The target is a peptidase S8/S53 domain-containing protein from Bacillota.

Target sequence: MKKIKIGIIDGYYRNDEEKNIITVNNSKIQNINNFHTKIILDLIKNKLGDSCERNIEFVILPILNLNNFGELRDLYWALEKCLLMDVDIINVSLGTNRVIKNKIIDKLIGELKKKGC

Starting nanobody binder, numbered sequentially along the chain: QVQLQESGGGLVAAGGSLRLSCAASGNIFSNALMGWYRQAPGKERELVASISLLGNTLYADSVKGRFTISRDNAKNTVYLAMASLKPEDTAVYYCAAFKFGSFGSFGGIILKKAYWGQGTQVTVSS

Here is the predicted structure of the unmutated complex.
């Protein structure tokens, strides 16, 4: 019954109706849903299928502002938060086009299958 | 090849003290969240304490105020000072290191790597 925790290092995203999303507070980042972050989540969910989704928890680590700029120090902050929250796998898709993002997500799906998903 | 090595376990009377040490290879210790876990017979392994590179600590409620985790980055060593020991603290204590691997310049998938010691027995007699 242990959920697989996926860290999403991107912008801010929260939807209280999605019980499998946890958003880490970062006072440097406005609490306004970031469209890029929503795209990443939608791409992952589209490839997961229903069989895996029940055992997945997304941990959102906001480091990008609404213009999708962030500082490298905030990446270190996000990695440490992921360790403290017991995140299993991290997805980082910063500054990439849709084709590359899909390739990164395909690799994520492959790793989830290795973990019994 | 032993990548994490615990020492300092043993038999101690209730109310006594012990200090555990865990020596790590530098490539494992570097930038790792270091921790101590314990497992009593018939129970699941549980977190006792953890310490980040920057010194942020986390303790299980059952050990707060009695146990202190520390790290010596120059020696690649993490310690657990245990005081006011109780029979309930009897367990095998494991050192652990957690870190994320590398990723490509455009991003990617980063996997958590976990390293475990072989464990050291702590027995607290009543």
């Amino acid at each position: 019954m242990k959920k697989i925790k996926i860290g999403i290092i991107d912008g801010y995203y929260r939807n209280d109706e999605e019980k499998n999303i946890i958003t880490v507070n970062n006072s440097k980042i406005q609490n306004i849903n970031n469209f890029h972050t929503k795209i990443i989540l939608d791409l992952i969910k589209n490839k997961l299928g229903d069989s895996c989704e029940r055992n997945i928890e997304f941990v959102i680590l906001p480091i990008l502002n609404l213009n999708n700029f962030g500082e490298l120090r905030d990446l270190y902050w996000a990695l440490e938060k992921c360790l403290l929250m017991d995140v299993d796998i991290i997805n980082v898709s910063l500054g990439t086009n849709r084709v590359i993002k899909n390739k990164i997500i395909d690799k994520l799906i492959g790793e989830l299958k290795k973990k019994g998903c | 090849q032993v990548q994490l090595q615990e020492s300092g376990g043993g038999l101690v009377a209730a109310g006594g003290s012990l200090r555990l040490s865990c020596a790590a290879s530098g490539n494992i210790f570097s930038n790792a969240l270091m921790g101590w876990y314990r497992q009593a017979p018939g129970k699941e392994r549980e977190l006792v304490a953890s310490i980040s590179l920057l010194g942020n600590t986390l303790y299980a409620d059952s050990v707060k105020g009695r146990f202190t985790i520390s790290r010596d980055n120059a020696k690649n060593t993490v310690y657990l000072a245990m005081a006011s020991l109780k029979p309930e603290d009897t367990a095998v204590y494991y050192c652990a290191a957690f870190k994320f691997g590398s990723f490509g310049s455009f991003g990617g998938i980063i996997l958590k790597k976990a390293y475990w010691g072989q464990g050291t027995q702590v027995t607290v007699s009543s």

Structures and outcomes here are computed rather than measured, so every gain or loss in binding is a prediction from a modeled interface.

## Variant 1

Problem: What happens when the binder's CDR3 loop takes Phe98Trp + Gly108Ala?

Solution: The result is a predicted loss. In the starting design, Phe98 rests against target Leu83, and Gly108 makes a backbone hydrogen bond with target Val92. The variant has no reliable modeled placement. Either larger residue could crowd the interface, and the starting design remains the working design.

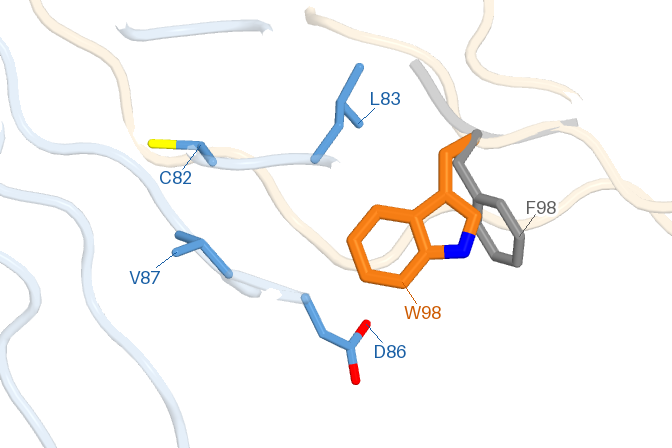
Phe98Trp, laid onto the earlier design's pose near target Leu83 and Asp86, with the old side chain gray, the new one orange and target residues blue. Throughout, dashed lines are the polar contacts of just the one model drawn; the description keeps to bonds found in a majority of the models.

## Variant 2

Problem: How does Gly108Trp + Ile110Thr, also in CDR3, fare?

Solution: It too brings a predicted loss. Binder residues 108 and 110 pair backbone to backbone with the target strand at Val92 and Ile90, and Ile110 also leans on Ile90. The variant's position is uncertain. Tryptophan may not fit where glycine did, or threonine may cover Ile90 poorly. Neither swap stays.

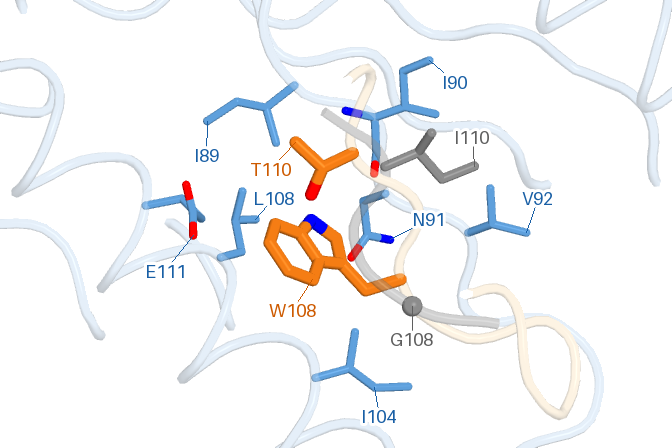
Gly108Trp + Ile110Thr beside target Ile90, Asn91 and Val92.

## Variant 3

Problem: What does the CDR3 pair Phe100Tyr + Leu111Ile do?

Solution: Predicted binding is essentially unchanged. The ring at binder position 100 moves from target Ile90 to Leu79, trading one hydrophobic partner for another. Ile111 touches target Ile89 and Glu111 just as leucine did. The working design stands.

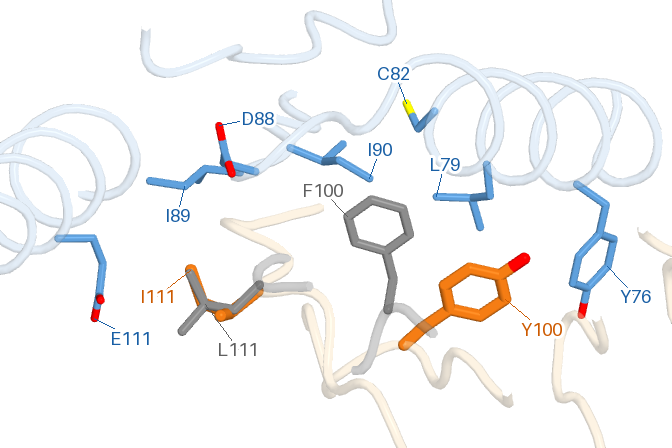
Phe100Tyr + Leu111Ile with target Leu79, Ile89, Ile90 and Glu111.

## Variant 4

Problem: What follows from Lys112Gln alone, late in CDR3?

Solution: A predicted loss follows. Lys112 forms a salt bridge with target Asp86 and a hydrogen bond to the backbone of Val87. Glutamine can donate hydrogen bonds but has no charge, and the model cannot place this variant with confidence. The positive charge probably matters, and lysine stays.

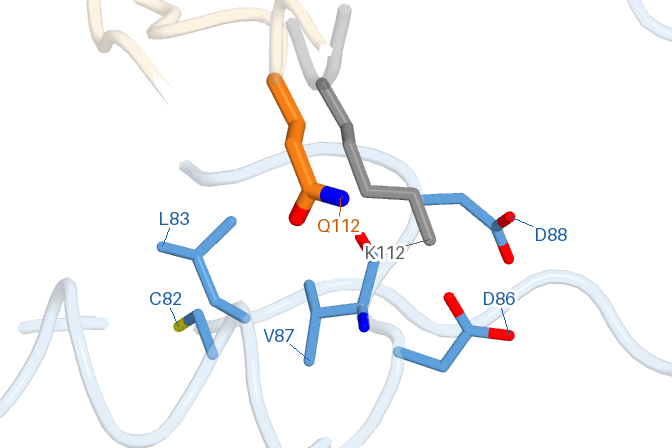
Lys112Gln near target Asp86, Val87 and Asp88.

## Variant 5

Problem: How does CDR3 respond to Gly107Pro + Ile110Leu?

Solution: The pair earns a predicted gain. Gly107 only grazes target Val92 and Ile104, whereas proline sits against Val92 and Thr96 and may stiffen the loop. Leu110 keeps both the backbone bond and the side-chain contact with target Ile90. Binder Phe106 picks up target Leu75 and Val92 while leaving Ile100, and binder Leu54 leaves target Tyr76. The credit cannot be divided, and both swaps enter the working design.

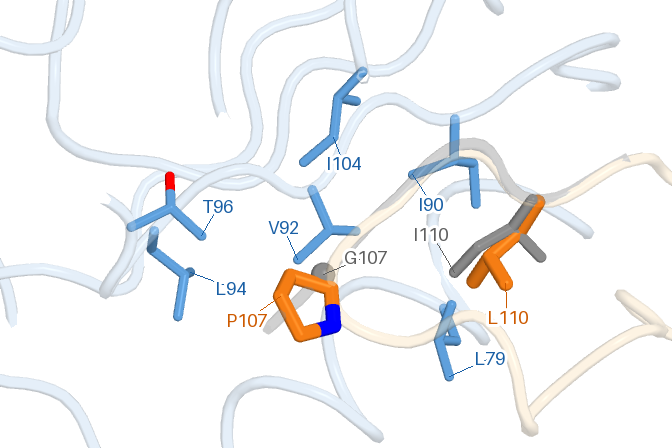
Gly107Pro + Ile110Leu with target Ile90, Val92 and Thr96.

## Variant 6

Problem: Does Ser50Asp, in the binder's CDR2, make a difference?

Solution: The prediction hardly moves. Ser50 only brushes target Leu84, and aspartate finds no lasting partner, so little seems to be at stake. Binder Lys112 picks up a hydrogen bond to the target's Val87 backbone, without evident benefit. Serine stays.

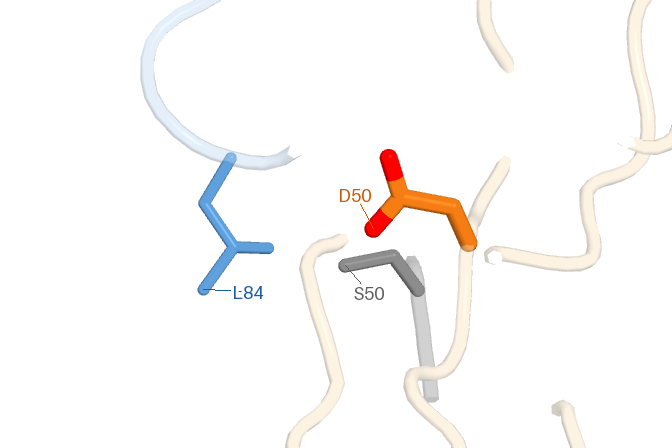
Ser50Asp beside target Leu84.

## Variant 7

Problem: What comes of Phe106Ala + Leu111Phe in CDR3?

Solution: This variant shows a predicted loss. Phe106 covers target Leu75 and Val92, while alanine leaves both and only skims Lys107. Phe111 keeps leucine's partners, target Ile89 and Glu111. Losing the hydrophobic cover at 106 is the likelier cause, and both swaps are dropped.

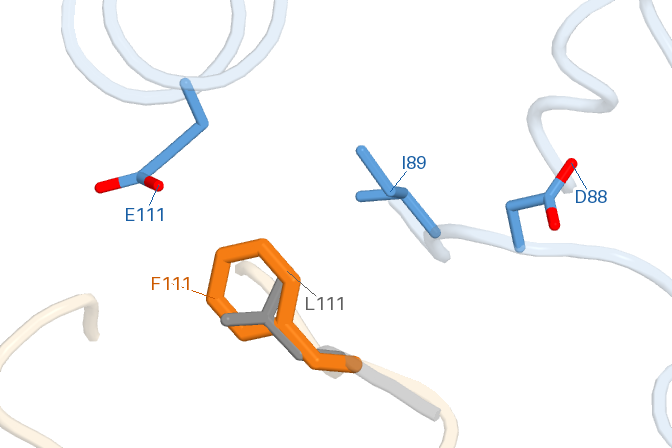
Leu111Phe with target Asp88, Ile89 and Glu111.

## Variant 8

Problem: What about Ser52Asp + Gly108Ser, in CDR2 and CDR3?

Solution: The predicted loss is large. Ser52 hydrogen-bonds to target Glu80, so aspartate would bring two negative charges together. Serine at 108 adds a side chain where the binder's backbone meets target Val92. With no dependable model of the complex, either explanation remains possible. The working design is unchanged.

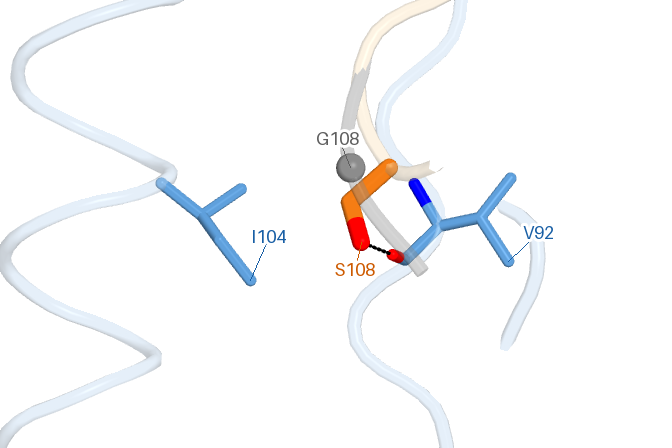
Gly108Ser near target Val92 and Ile104.

## Variant 9

Problem: Where does Ser52Val + Leu111Lys leave the binder?

Solution: Predicted binding stays about level. Val52 gives up the hydrogen bond to target Glu80 but touches both Glu80 and Leu84. Lys111 still lies along target Ile89 and Glu111, and adds a salt bridge to the latter. The effects may cancel, or both may be small. Neither swap is adopted.

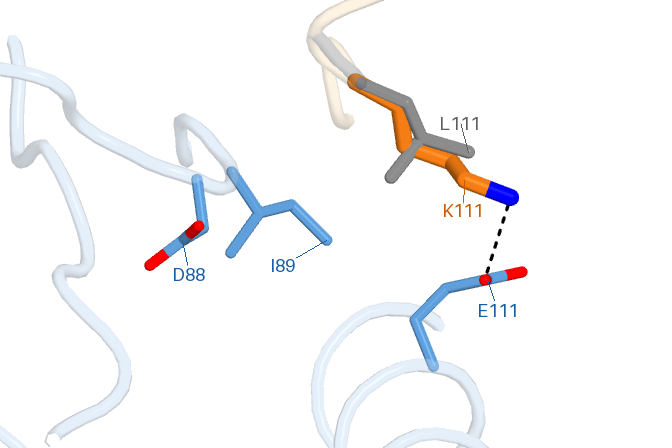
Leu111Lys with target Asp88, Ile89 and Glu111.

## Variant 10

Problem: How do the CDR3 neighbors Leu110Tyr + Leu111Gly perform?

Solution: They give a predicted loss. Tyr110 keeps the backbone bond to target Ile90, but its side chain shifts to Val92. Gly111 has no side chain to lay across target Ile89 and Glu111, and its flexibility may loosen the strand pairing. Binder Pro107 gains contact with target Ser93 and Ile104, evidently too little to compensate. Both leucines stay.

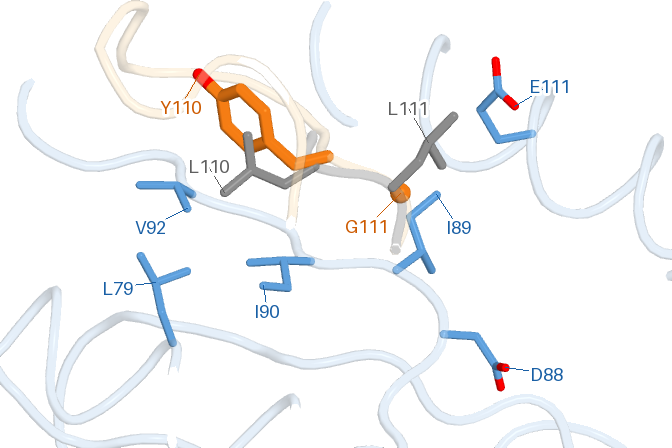
Leu110Tyr + Leu111Gly with target Ile89, Ile90, Val92 and Glu111.

## Variant 11

Problem: What is the effect of Phe100Tyr + Leu110Ile?

Solution: The effect is a predicted loss. In the working design, Phe100 contacts target Cys82, Leu83, Val87 and Ile90. Tyrosine trades its packing against Val87 for Leu79 and hydrogen-bonds to the backbones of Cys82, Leu83 and Val87. Ile110 keeps its backbone bond but loses side-chain contact with target Ile90. That lost packing, or the cost of burying a hydroxyl, may outweigh the new bonds. The pair is set aside.

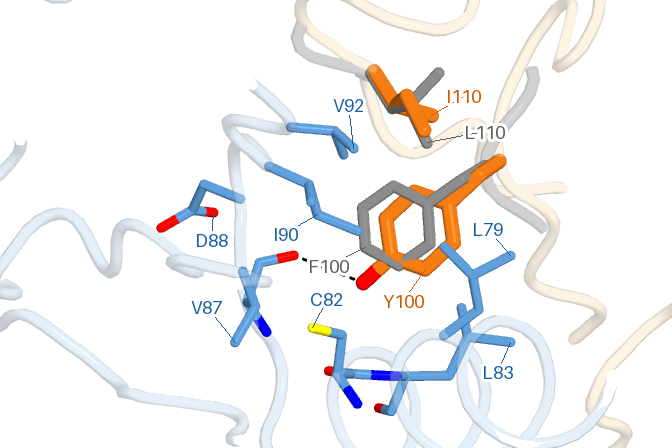
Phe100Tyr + Leu110Ile among target Leu79, Cys82, Leu83, Val87 and Ile90.

## Variant 12

Problem: How does the binder take Phe106Asp + Leu111Pro?

Solution: A large predicted loss results, with no trustworthy placement. Aspartate would put a charge where Phe106 meets the hydrophobic target residues Leu75 and Val92. Proline replaces the leucine lying on target Ile89, and may distort the backbone pairing next door. Either could be responsible, and neither is kept.

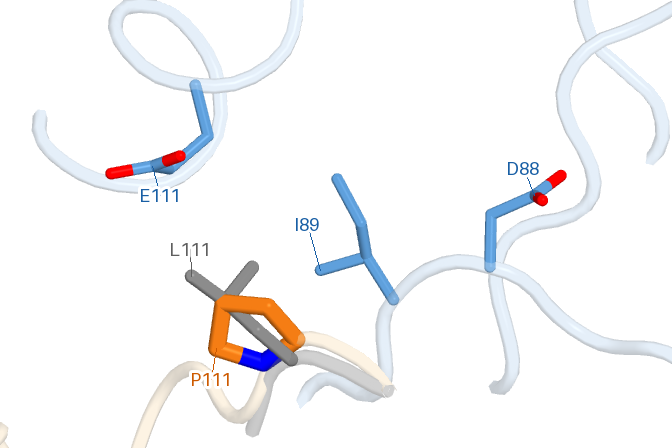
Leu111Pro near target Asp88, Ile89 and Glu111.

## Variant 13

Problem: What does Phe98Lys do on its own in CDR3?

Solution: It yields a predicted gain. By now Phe98 makes only glancing contact with target Leu83, and lysine lightly touches Leu83 and Asp86. Binder Lys112 leaves target Leu83 and forms a salt bridge with Asp88. A second positive charge plausibly suits this acidic loop, and the benefit may be partly indirect. Lys98 joins the working design.

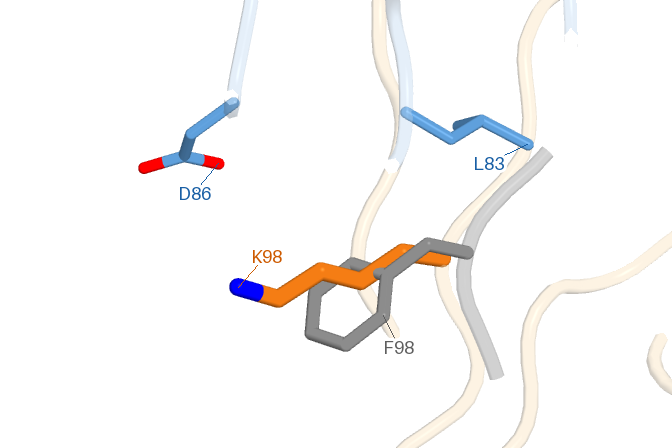
Phe98Lys beside target Leu83 and Asp86.

## Variant 14

Problem: What happens with Leu33Thr + Phe100Leu, in CDR1 and CDR3?

Solution: The predicted gain is large. Thr33 keeps leucine's partners, target Leu83 and Leu84. Leu100 holds target Leu83 and Ile90, releases Cys82 and Val87, and reaches Leu79. The binder's framework also engages: Tyr37 hydrogen-bonds to target Asp86, and Glu44 touches target Met1. The smaller side chains may let the nanobody settle closer, though neither is tested alone. Both are carried forward.

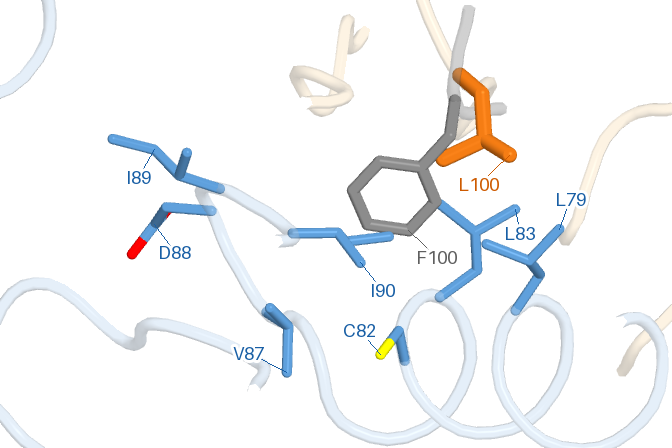
Phe100Leu with target Leu79, Leu83 and Ile90.

## Variant 15

Problem: How does Leu110Tyr fare by itself?

Solution: There is no appreciable predicted change. Tyrosine keeps the backbone bond and packing with target Ile90 and extends to Leu79 and Val92, yet the wider contact brings no advantage. This points to Leu111Gly as the likelier liability in variant 10, although the working design has since changed. Leu110 stays.

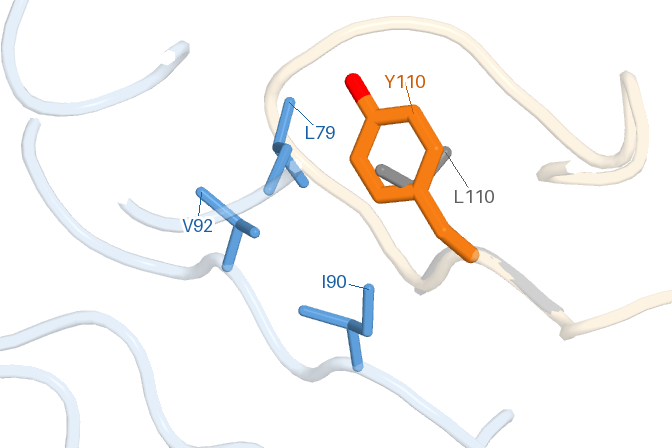
Leu110Tyr with target Leu79, Ile90 and Val92.

## Variant 16

Problem: What does Thr33Phe + Ser52Thr, in CDR1 and CDR2, bring?

Solution: It brings a large predicted loss. Thr33 lies against target Leu83 and Leu84, while Ser52 bonds to Glu80 and touches Leu84. The variant's placement is unresolved. Valine, similar in size to threonine, is tolerated at 52 in variant 9, so crowding of the target helix by Phe33 is the stronger suspect. Both swaps are discarded.

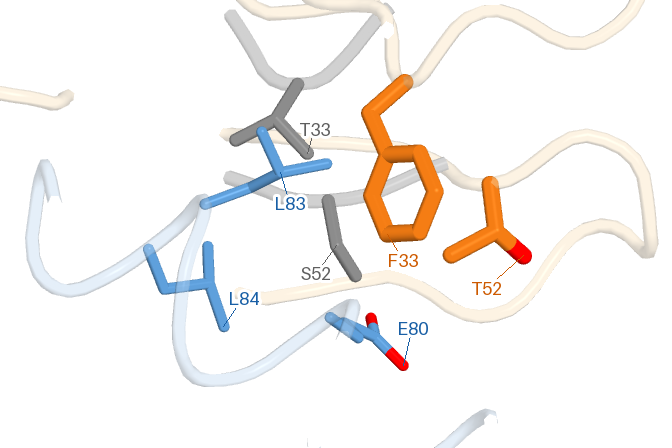
Thr33Phe + Ser52Thr near target Glu80, Leu83 and Leu84.

## Variant 17

Problem: What is the outcome of Ser52Gln + Leu110Val?

Solution: Here the model gives a large predicted loss. Gln52 still bonds to target Glu80 but loses Leu84, and Val110 keeps both kinds of contact with target Ile90. Binder Phe106 gains target Leu79, but Thr33 loses target Leu84 and Tyr37 loses target Asp86. The longer glutamine may push the binder off the helix, though valine could contribute. The working design holds.

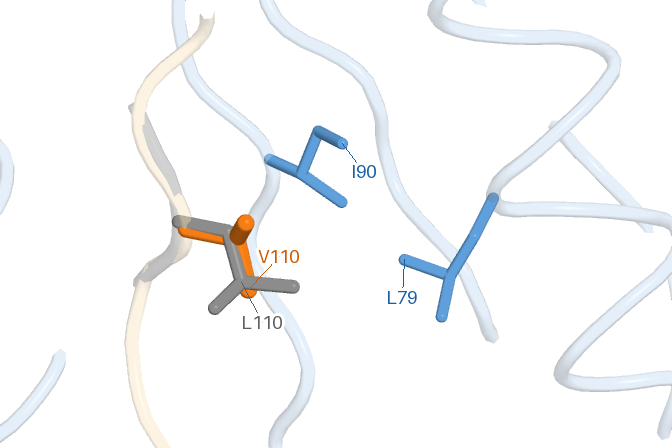
Leu110Val beside target Leu79 and Ile90.

## Variant 18

Problem: How does Leu53Thr + Phe103Leu, in CDR2 and CDR3, compare?

Solution: It comes out as a predicted gain. Position 53 has no consistent target contact before or after. Phe103 has none in the working design either, whereas Leu103 rests against target Glu111. Binder Pro107 gains target Val92, and Ile109 gains target Asn91 and Ile104. CDR3 may be seated better, but the contacts reveal no role for Thr53. Both swaps are kept.

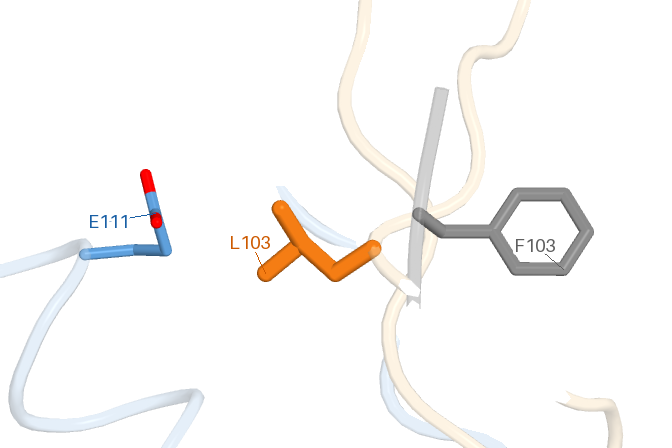
Phe103Leu beside target Glu111.

## What this target wants

The best design overall is variant 18, a large predicted gain over the start, with a confidently modeled interface. It carries Leu33Thr + Leu53Thr + Phe98Lys + Phe100Leu + Phe103Leu + Gly107Pro + Ile110Leu.

Its sequence: QVQLQESGGGLVAAGGSLRLSCAASGNIFSNATMGWYRQAPGKERELVASISTLGNTLYADSVKGRFTISRDNAKNTVYLAMASLKPEDTAVYYCAAKKLGSLGSFPGILLKKAYWGQGTQVTVSS

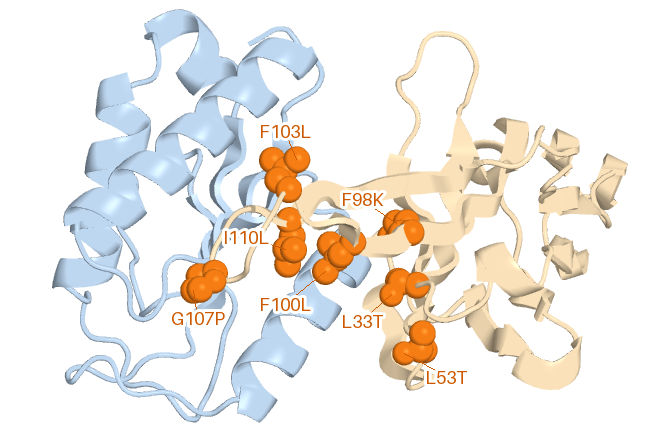
The whole final complex, with the target pale blue, the binder pale orange and the side chains that differ from the start as orange spheres.

The predictions favor a CDR3 that pairs with the target's strand, with backbone bonds from Gly108 to target Val92 and from Leu110 to target Ile90. Every variant replacing Gly108 shows a predicted loss, though each carries a second swap. Hydrophobic side chains surround this pairing: Leu100 on target Leu79, Leu83 and Ile90, Phe106 and Pro107 around target Val92, and Ile109 on target Ile104 and Leu108. Leu103 adds contact with target Glu111. Binder position 111 accepts leucine, isoleucine or lysine against target Ile89.

At the target's acidic Asp86 and Asp88, the predictions favor lysines at binder positions 98 and 112, supported by framework Tyr37. Along the target helix bearing Glu80, Leu83 and Leu84, they favor compact residues such as Thr33 and Ser52.

They argue against removing the charge at 112. Less certainly, since these swaps come in pairs, they also disfavor an aromatic ring at 33, aspartate or glutamine at 52, alanine or aspartate at 106, and glycine or proline at 111.